We start with a 63-residue minibinder whose first strand pairs, backbone to backbone, with a strand of its target, a DUF1444 family protein from an unclassified Bradyrhizobium.

The target: MVDMSQRDREFCNQALAYLKRALPKDESDPAKIELSLEDSPVLTDLNNGLMAAYLVDAADRYQYVQNGHLARADLTQAELHRLGVANLLALFEQRSLRIEAFGNCFAVLCGGDFEASALLIDTFWDEGLADLAPNGFIAAVPCRDILAFCDAANPSGLQELRQLIERARNADHPISSALYRRSAAAWELYLD

The starting binder: MKFYFKPMKDDLEKFGIPKDIIPKKKYSNEDYAELMRLYFKGKKEGKSIEELDQIAIDWFKSK

Predicted starting complex, target first:
Amino acid sequence: MVDMSQRDREFCNQALAYLKRALPKDESDPAKIELSLEDSPVLTDLNNGLMAAYLVDAADRYQYVQNGHLARADLTQAELHRLGVANLLALFEQRSLRIEAFGNCFAVLCGGDFEASALLIDTFWDEGLADLAPNGFIAAVPCRDILAFCDAANPSGLQELRQLIERARNADHPISSALYRRSAAAWELYLD
Amino acid sequence: MKFYFKPMKDDLEKFGIPKDIIPKKKYSNEDYAELMRLYFKGKKEGKSIEELDQIAIDWFKSK
């Protein structure tokens, strides 16, 4: 007999961390649906208007890890997040992620599904890319296939990030029109 | 306990609807919410994944 707990653990172990925008505060919105806890996606609040979700590649589709999967797998949300980031980093290595310069900015390029999700990989920002922004990073993640960034002391770079956000306003997989600053090993809204 | 979610087109496949049955046409968020209500109702009723996929196919045909 197949152990359902083992099946759900195998499902969750394949999760990829995925950057998502936080939902606005609840108002009477006819486009909202009610979900049980079990059916609700697992979400980690980043406290900046963004969240992490967790996706499993199921051949012809990506599927949310939902709270029911996590509970049956006997995994904590923190364990899922660590697995999701580790798996995403491995995927980026497999797909030969590139950092490319454009104007006064840089962009992450890696197949079009998870570029923005690179925001979640702390070692990229605190270690691997640090020399590209000696005064700290400012980043834009307007949609899933775009992560662009510049040095915080580069006003031309900041303007180019804002222009990129505007050009991406009608993207198929939108995330955020805000800028983010890397500070104290976290991302904060950049309000300038 | 119940949670609220606002589905966008991007969310359909992430809840398990195959990409090849989702039209390229953009629908309103209210339309996506209607589809997801039918989908989760079918899931609660114990429908197979093939039956859930057929719910989505039929719904898109009706629009």

Binder F3 and F5 make that pairing with target L35 and I33. The binder's first helix sets F15 against target L35, P41 and Y64 and places D11 by target K20, while its second helix lies across target P30 to I33.

Every structure and outcome here is computed, and none has been confirmed by experiment. Each design is made from the running best, and its swaps carry forward only if predicted binding improves.

## Design 1: F3Y+D11E

If we adopt F3Y+D11E, is it worth keeping? Yes, predicted binding improves, and this becomes the running best.

Binder Y3 keeps the strand pairing and the contact with target S40, but trades target L37 for L23, P41 and L43. The longer E11 preserves the salt bridge to target K20 and the hydrogen bond to Y64. Broader aromatic packing may be the benefit, though neither swap is tested alone.

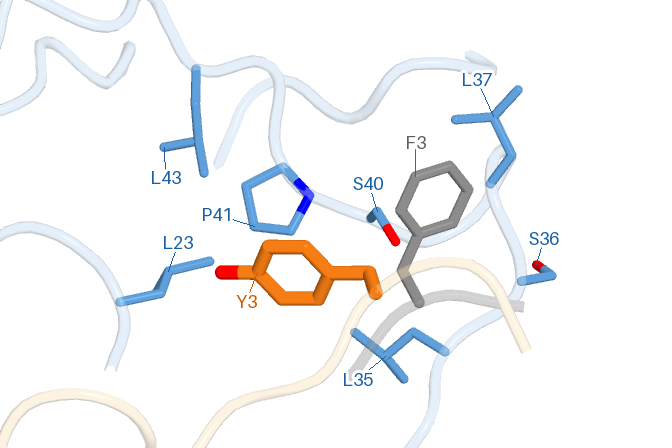
F3Y, with the old side chain gray and the new one orange, among target residues in blue, including L23, L37, P41 and L43. Dashes in these pictures mark polar contacts in a single prediction; the description keeps to bonds found in a majority of the models.

## Design 2: E13Y+R37M

Would you agree that E13Y+R37M binds better than the running best? The prediction disagrees: it binds worse.

Binder Y13 gains a backbone hydrogen bond to target Y62 and rests against H173, both of which glutamate only grazed. But M37 cannot replace arginine's hydrogen bonds to the target backbone at P30 and K32, a loss that may outweigh the gain.

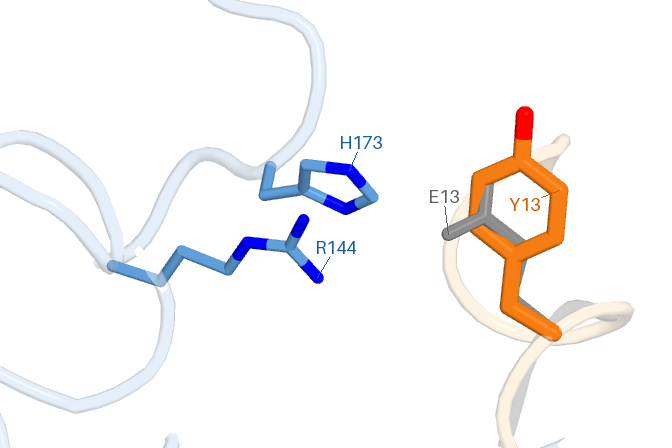
E13Y beside target R144 and H173.

## Design 3: N29P+M36L

Suppose we introduce N29P+M36L into the second helix. What happens to binding? It is predicted to weaken.

Binder position 29 still just brushes target A31, and L36 meets target I33 as methionine did. Elsewhere, binder P7 loses contact with target K32 and I33. The contacts of the swapped residues themselves do not explain the decline.

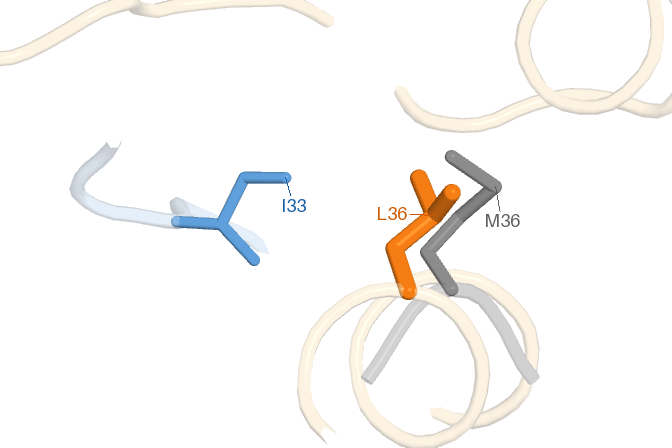
M36L next to target I33.

## Design 4: M1K+Y3H

Would M1K+Y3H be worth adopting? No, predicted binding falls sharply.

Binder M1 hardly reached target L35, and K1 finds no stable partner. H3 retains the backbone bond to target L35 but gives up tyrosine's packing against L23, S40, P41 and L43. The smaller, more polar ring probably suits this largely hydrophobic patch poorly.

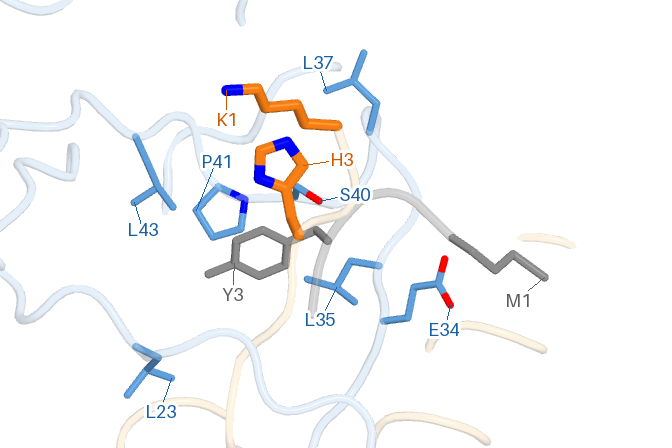
M1K+Y3H with target residues including L23, L35, P41 and L43.

## Design 5: I17Q+E30I

Someone claims that I17Q+E30I beats the running best. Do you agree? The prediction is that it binds far worse.

Binder I17 only skimmed target R61, and E30 sat near the like charge of target D29, so the old contacts offer little explanation. The variant cannot be placed reliably on the target. Perhaps losing a hydrophobic loop residue unsettles the binder's own fold.

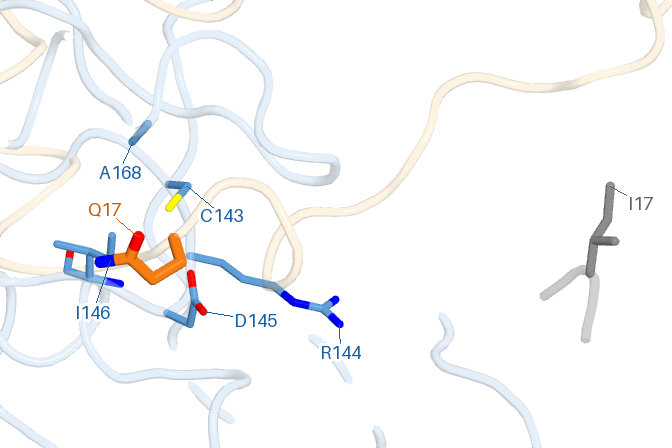
I17Q laid onto the earlier design's pose, with target C143, R144, D145, I146 and A168.

## Design 6: F5S+R37K

What would F5S+R37K do to binding? It is predicted to weaken greatly, and the binder's placement becomes uncertain.

Binder F5 covered target I33 and L35, while R37 bonded to the target backbone at P30 and K32. Serine offers little hydrophobic surface, and lysine has fewer hydrogen-bonding options than arginine. Either change could loosen the hold on this stretch.

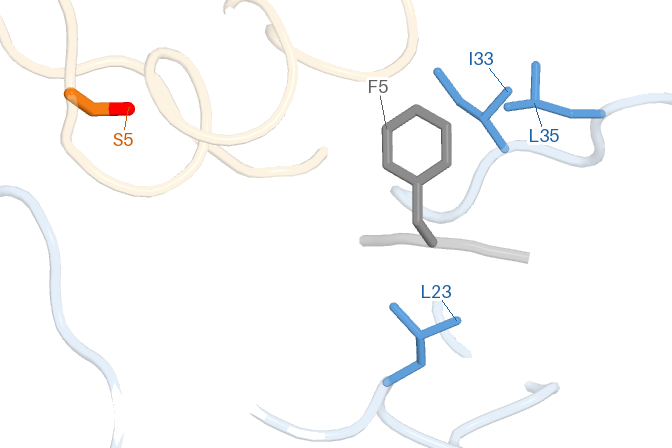
F5S superimposed on the earlier design's pose, near target L23, I33 and L35.

## Design 7: Y3M+E11Q

If we make Y3M+E11Q, should we keep it? No, computed binding is much poorer.

No trustworthy arrangement emerges, so we can reason only from what is removed. The binder loses the ring that lay against target L23, P41 and L43, along with the negative charge that paired with target K20. Both plausibly matter.

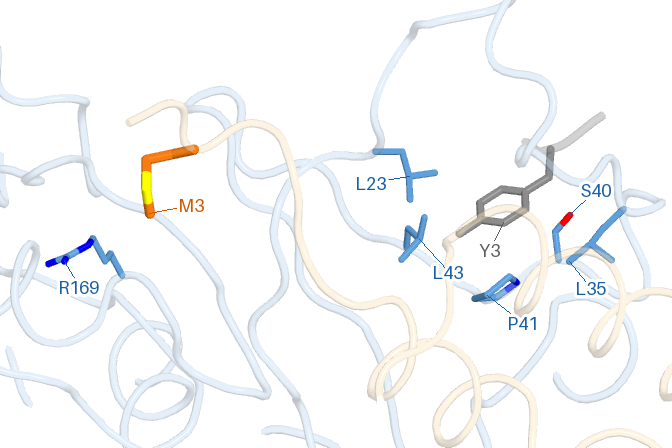
Y3M overlaid on the earlier design's pose, with target residues including L23, S40, P41 and L43.

## Design 8: E11G+D53N

Is it fair to call E11G+D53N a better binder than the running best? No, it is predicted to be far worse.

Both swaps remove an acid from a salt bridge: binder E11 paired with target K20, and binder D53 with target R61. Glycine may also loosen the first helix. These remain inferences, since the modelled complex is too uncertain to show new contacts.

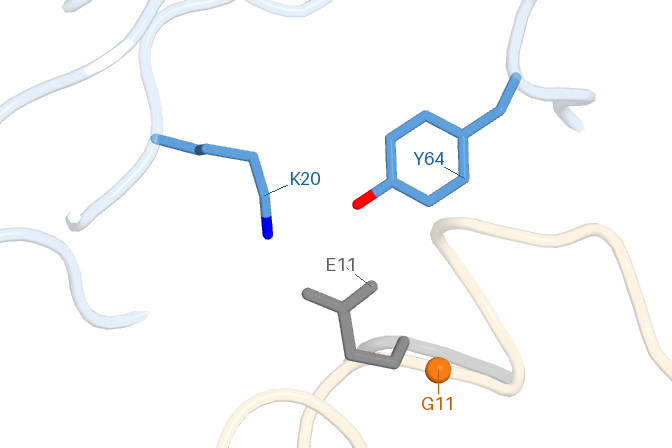
E11G placed on the earlier design's pose, beside target K20 and Y64.

## Design 9: Y4F+R37S

Imagine Y4F+R37S in the binder. Which way does binding move? It drops steeply in the prediction.

Binder F4 still lies against target K32 and E34, but the hydrogen bond to E34 is gone. S37 makes no lasting contact, where arginine reached target P30, K32 and I33. Shedding hydrogen bonds at two points along one target segment is a likely cause.

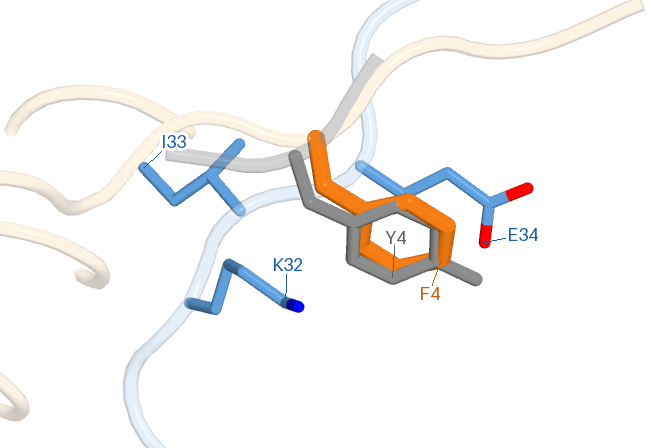
Y4F alongside target K32, I33 and E34.

## Design 10: K6P+K14G

Does K6P+K14G earn a place in the binder? Yes, modelled binding improves, making this the running best.

Binder P6 exchanges lysine's salt bridge with target D29 for packing against P24. G14 loses side-chain contacts with target Y18, L55 and Y64 but keeps its backbone bond to Y64. Meanwhile binder K9 gains a salt bridge to target D172. Proline's stiffness or glycine's small size may let the binder settle more favorably.

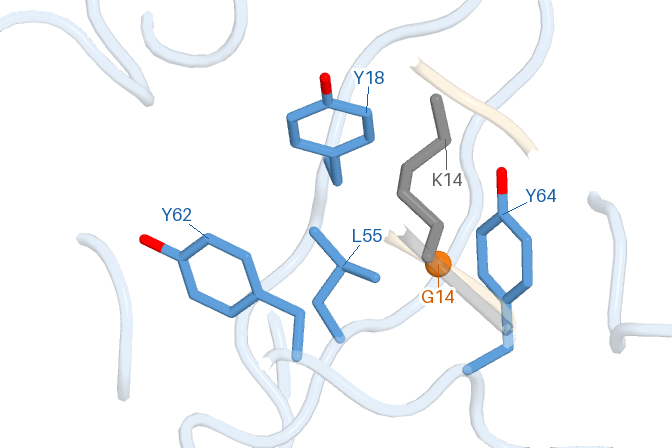
K14G with target Y18, L55, Y62 and Y64.

## Design 11: F40M+D53E

Say F40M+D53E is claimed to improve on the running best. Agree or disagree? Disagree; its predicted binding is weaker.

Binder F40 pressed against target I33 and L35, whereas M40 scarcely reaches L35. E53 keeps the salt bridge to target R61 but comes close to the negative D60. Thinner packing and charge repulsion could each contribute.

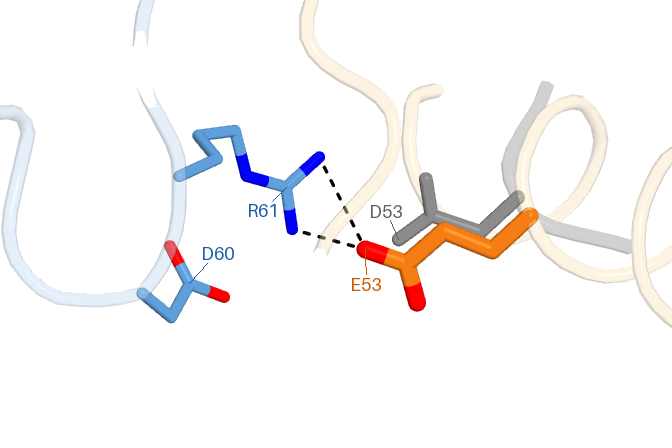
D53E near target D60 and R61.

## Design 12: D10Y+N29K

Suppose we try D10Y+N29K. What becomes of binding? It is expected to weaken a great deal.

Binder Y10 touches target H173 and P174 but forfeits aspartate's hydrogen bond to Y18 and salt bridge to K20. Binder K29 gains a bridge to target D29, while binder K9 loses its own to target D172. The disrupted polar network seems to cost more than the new contacts return.

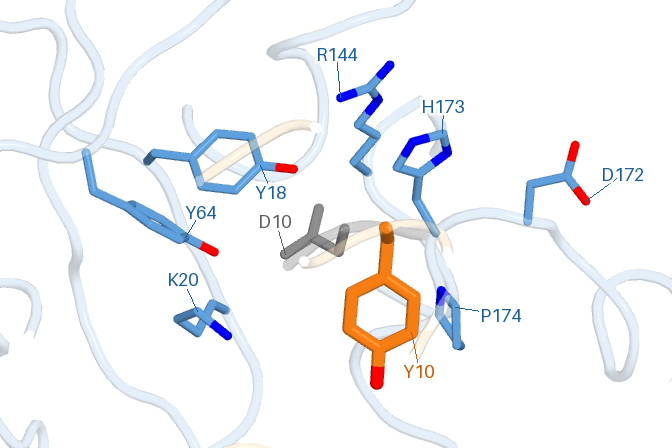
D10Y among target residues including Y18, K20, H173 and P174.

## Design 13: E13N+F15M

Would you hold on to E13N+F15M? The prediction says no, as binding declines heavily.

In the running best, binder E13 forms a salt bridge with target R144 and a hydrogen bond with H173. Neutral N13 loses both and rests on target Y62. M15 also fails to reproduce phenylalanine's packing against target L35, P41 and Y64. A charged anchor and a hydrophobic one appear to go together.

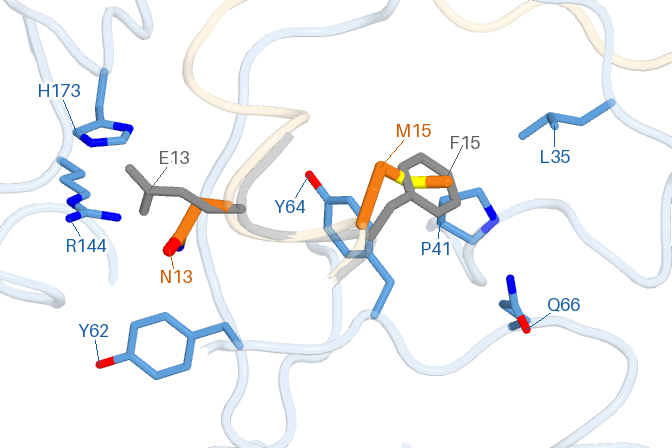
E13N+F15M with target residues including L35, P41, Y64, R144 and H173.

## Design 14: P7D+E13N

Would you accept the claim that P7D+E13N outdoes the running best? It is computed to bind far worse.

Binder N13 again loses the links to target R144 and H173. Binder position 7 moves from target A31 to P174, and new backbone bonds suggest that the strand pairing slips. Two large declines now implicate E13N, although it has a companion swap each time.

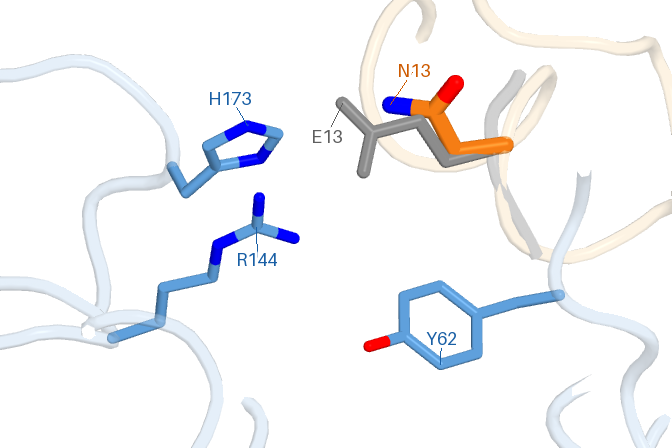
E13N beside target Y62, R144 and H173.

## Design 15: P7V+N29P

What should we expect from P7V+N29P? Predicted binding strengthens, and this design becomes the running best.

Binder V7 lies against target I33, where proline met A31, and binder Y4 gains contacts with target D26 and S28. Valine is hydrophobic and favors extended backbones, which may suit the end of the strand. Binder P29 still only grazes target A31. It also appeared in design 3, which lost ground, so its contribution is unclear.

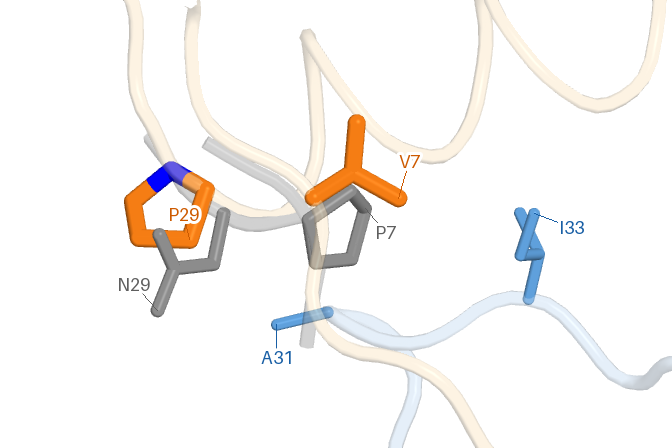
P7V+N29P near target A31 and I33.

## Design 16: F5Y+F15Q

If F5Y+F15Q goes in, should it stay? No, predicted binding declines.

Binder Y5 still contacts target L35 and P41 and now leans on I33, but loses L23 and the backbone bond to I33. Q15 makes only glancing contacts where phenylalanine sat against target L35, P41 and Y64. Added polarity probably fits this hydrophobic surface less well.

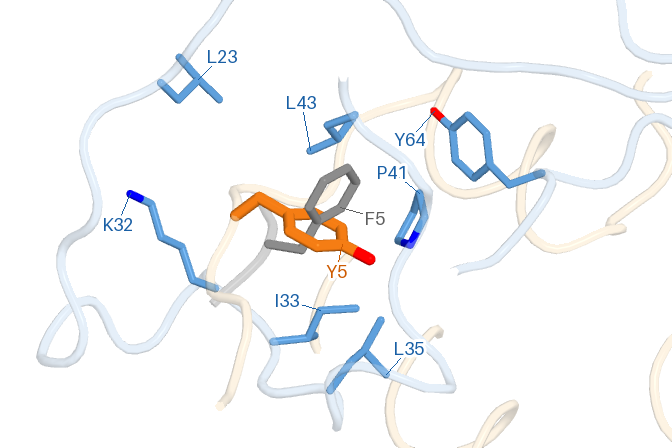
F5Y among target residues including L23, I33, L35 and P41.

## What this target wants

The best design overall is design 15, which carries F3Y+K6P+P7V+D11E+K14G+N29P. It is predicted to bind far better than the start, with a confidently modelled interface.

Its sequence: MKYYFPVMKDELEGFGIPKDIIPKKKYSPEDYAELMRLYFKGKKEGKSIEELDQIAIDWFKSK

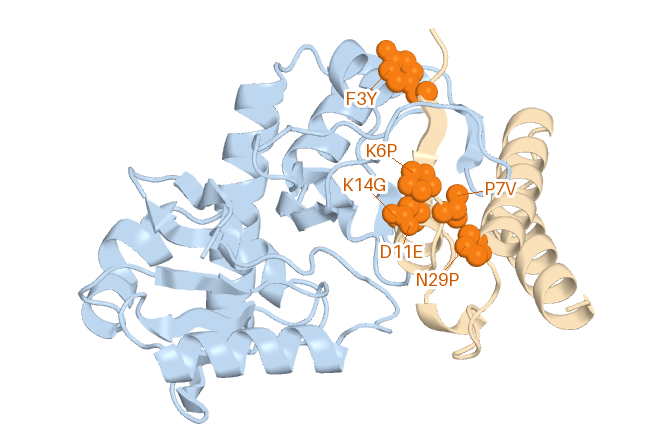
The whole final complex, with the target pale blue, the binder pale orange and side chains that differ from the start as orange spheres.

The predictions favor a binder strand paired with target I33 and L35 and surrounded by aromatic side chains: tyrosine at binder positions 3 and 4, and phenylalanine at 5, 15 and 40. Proline at 6, valine at 7 and glycine at 14 fit this arrangement, the last bonding to target Y64 through its backbone alone.

Around that core, they favor acids at binder positions 10, 11 and 13, facing target K20 and R144, and aspartate at 53, facing target R61. Arginine at binder position 37 supplies hydrogen bonds to the target backbone at P30 and K32.

They disfavor designs that replace the core rings with smaller or more polar groups, neutralize those acids, replace binder R37, or bring an acid near target D60. Because every swap comes paired with another, each preference for a single position remains an inference.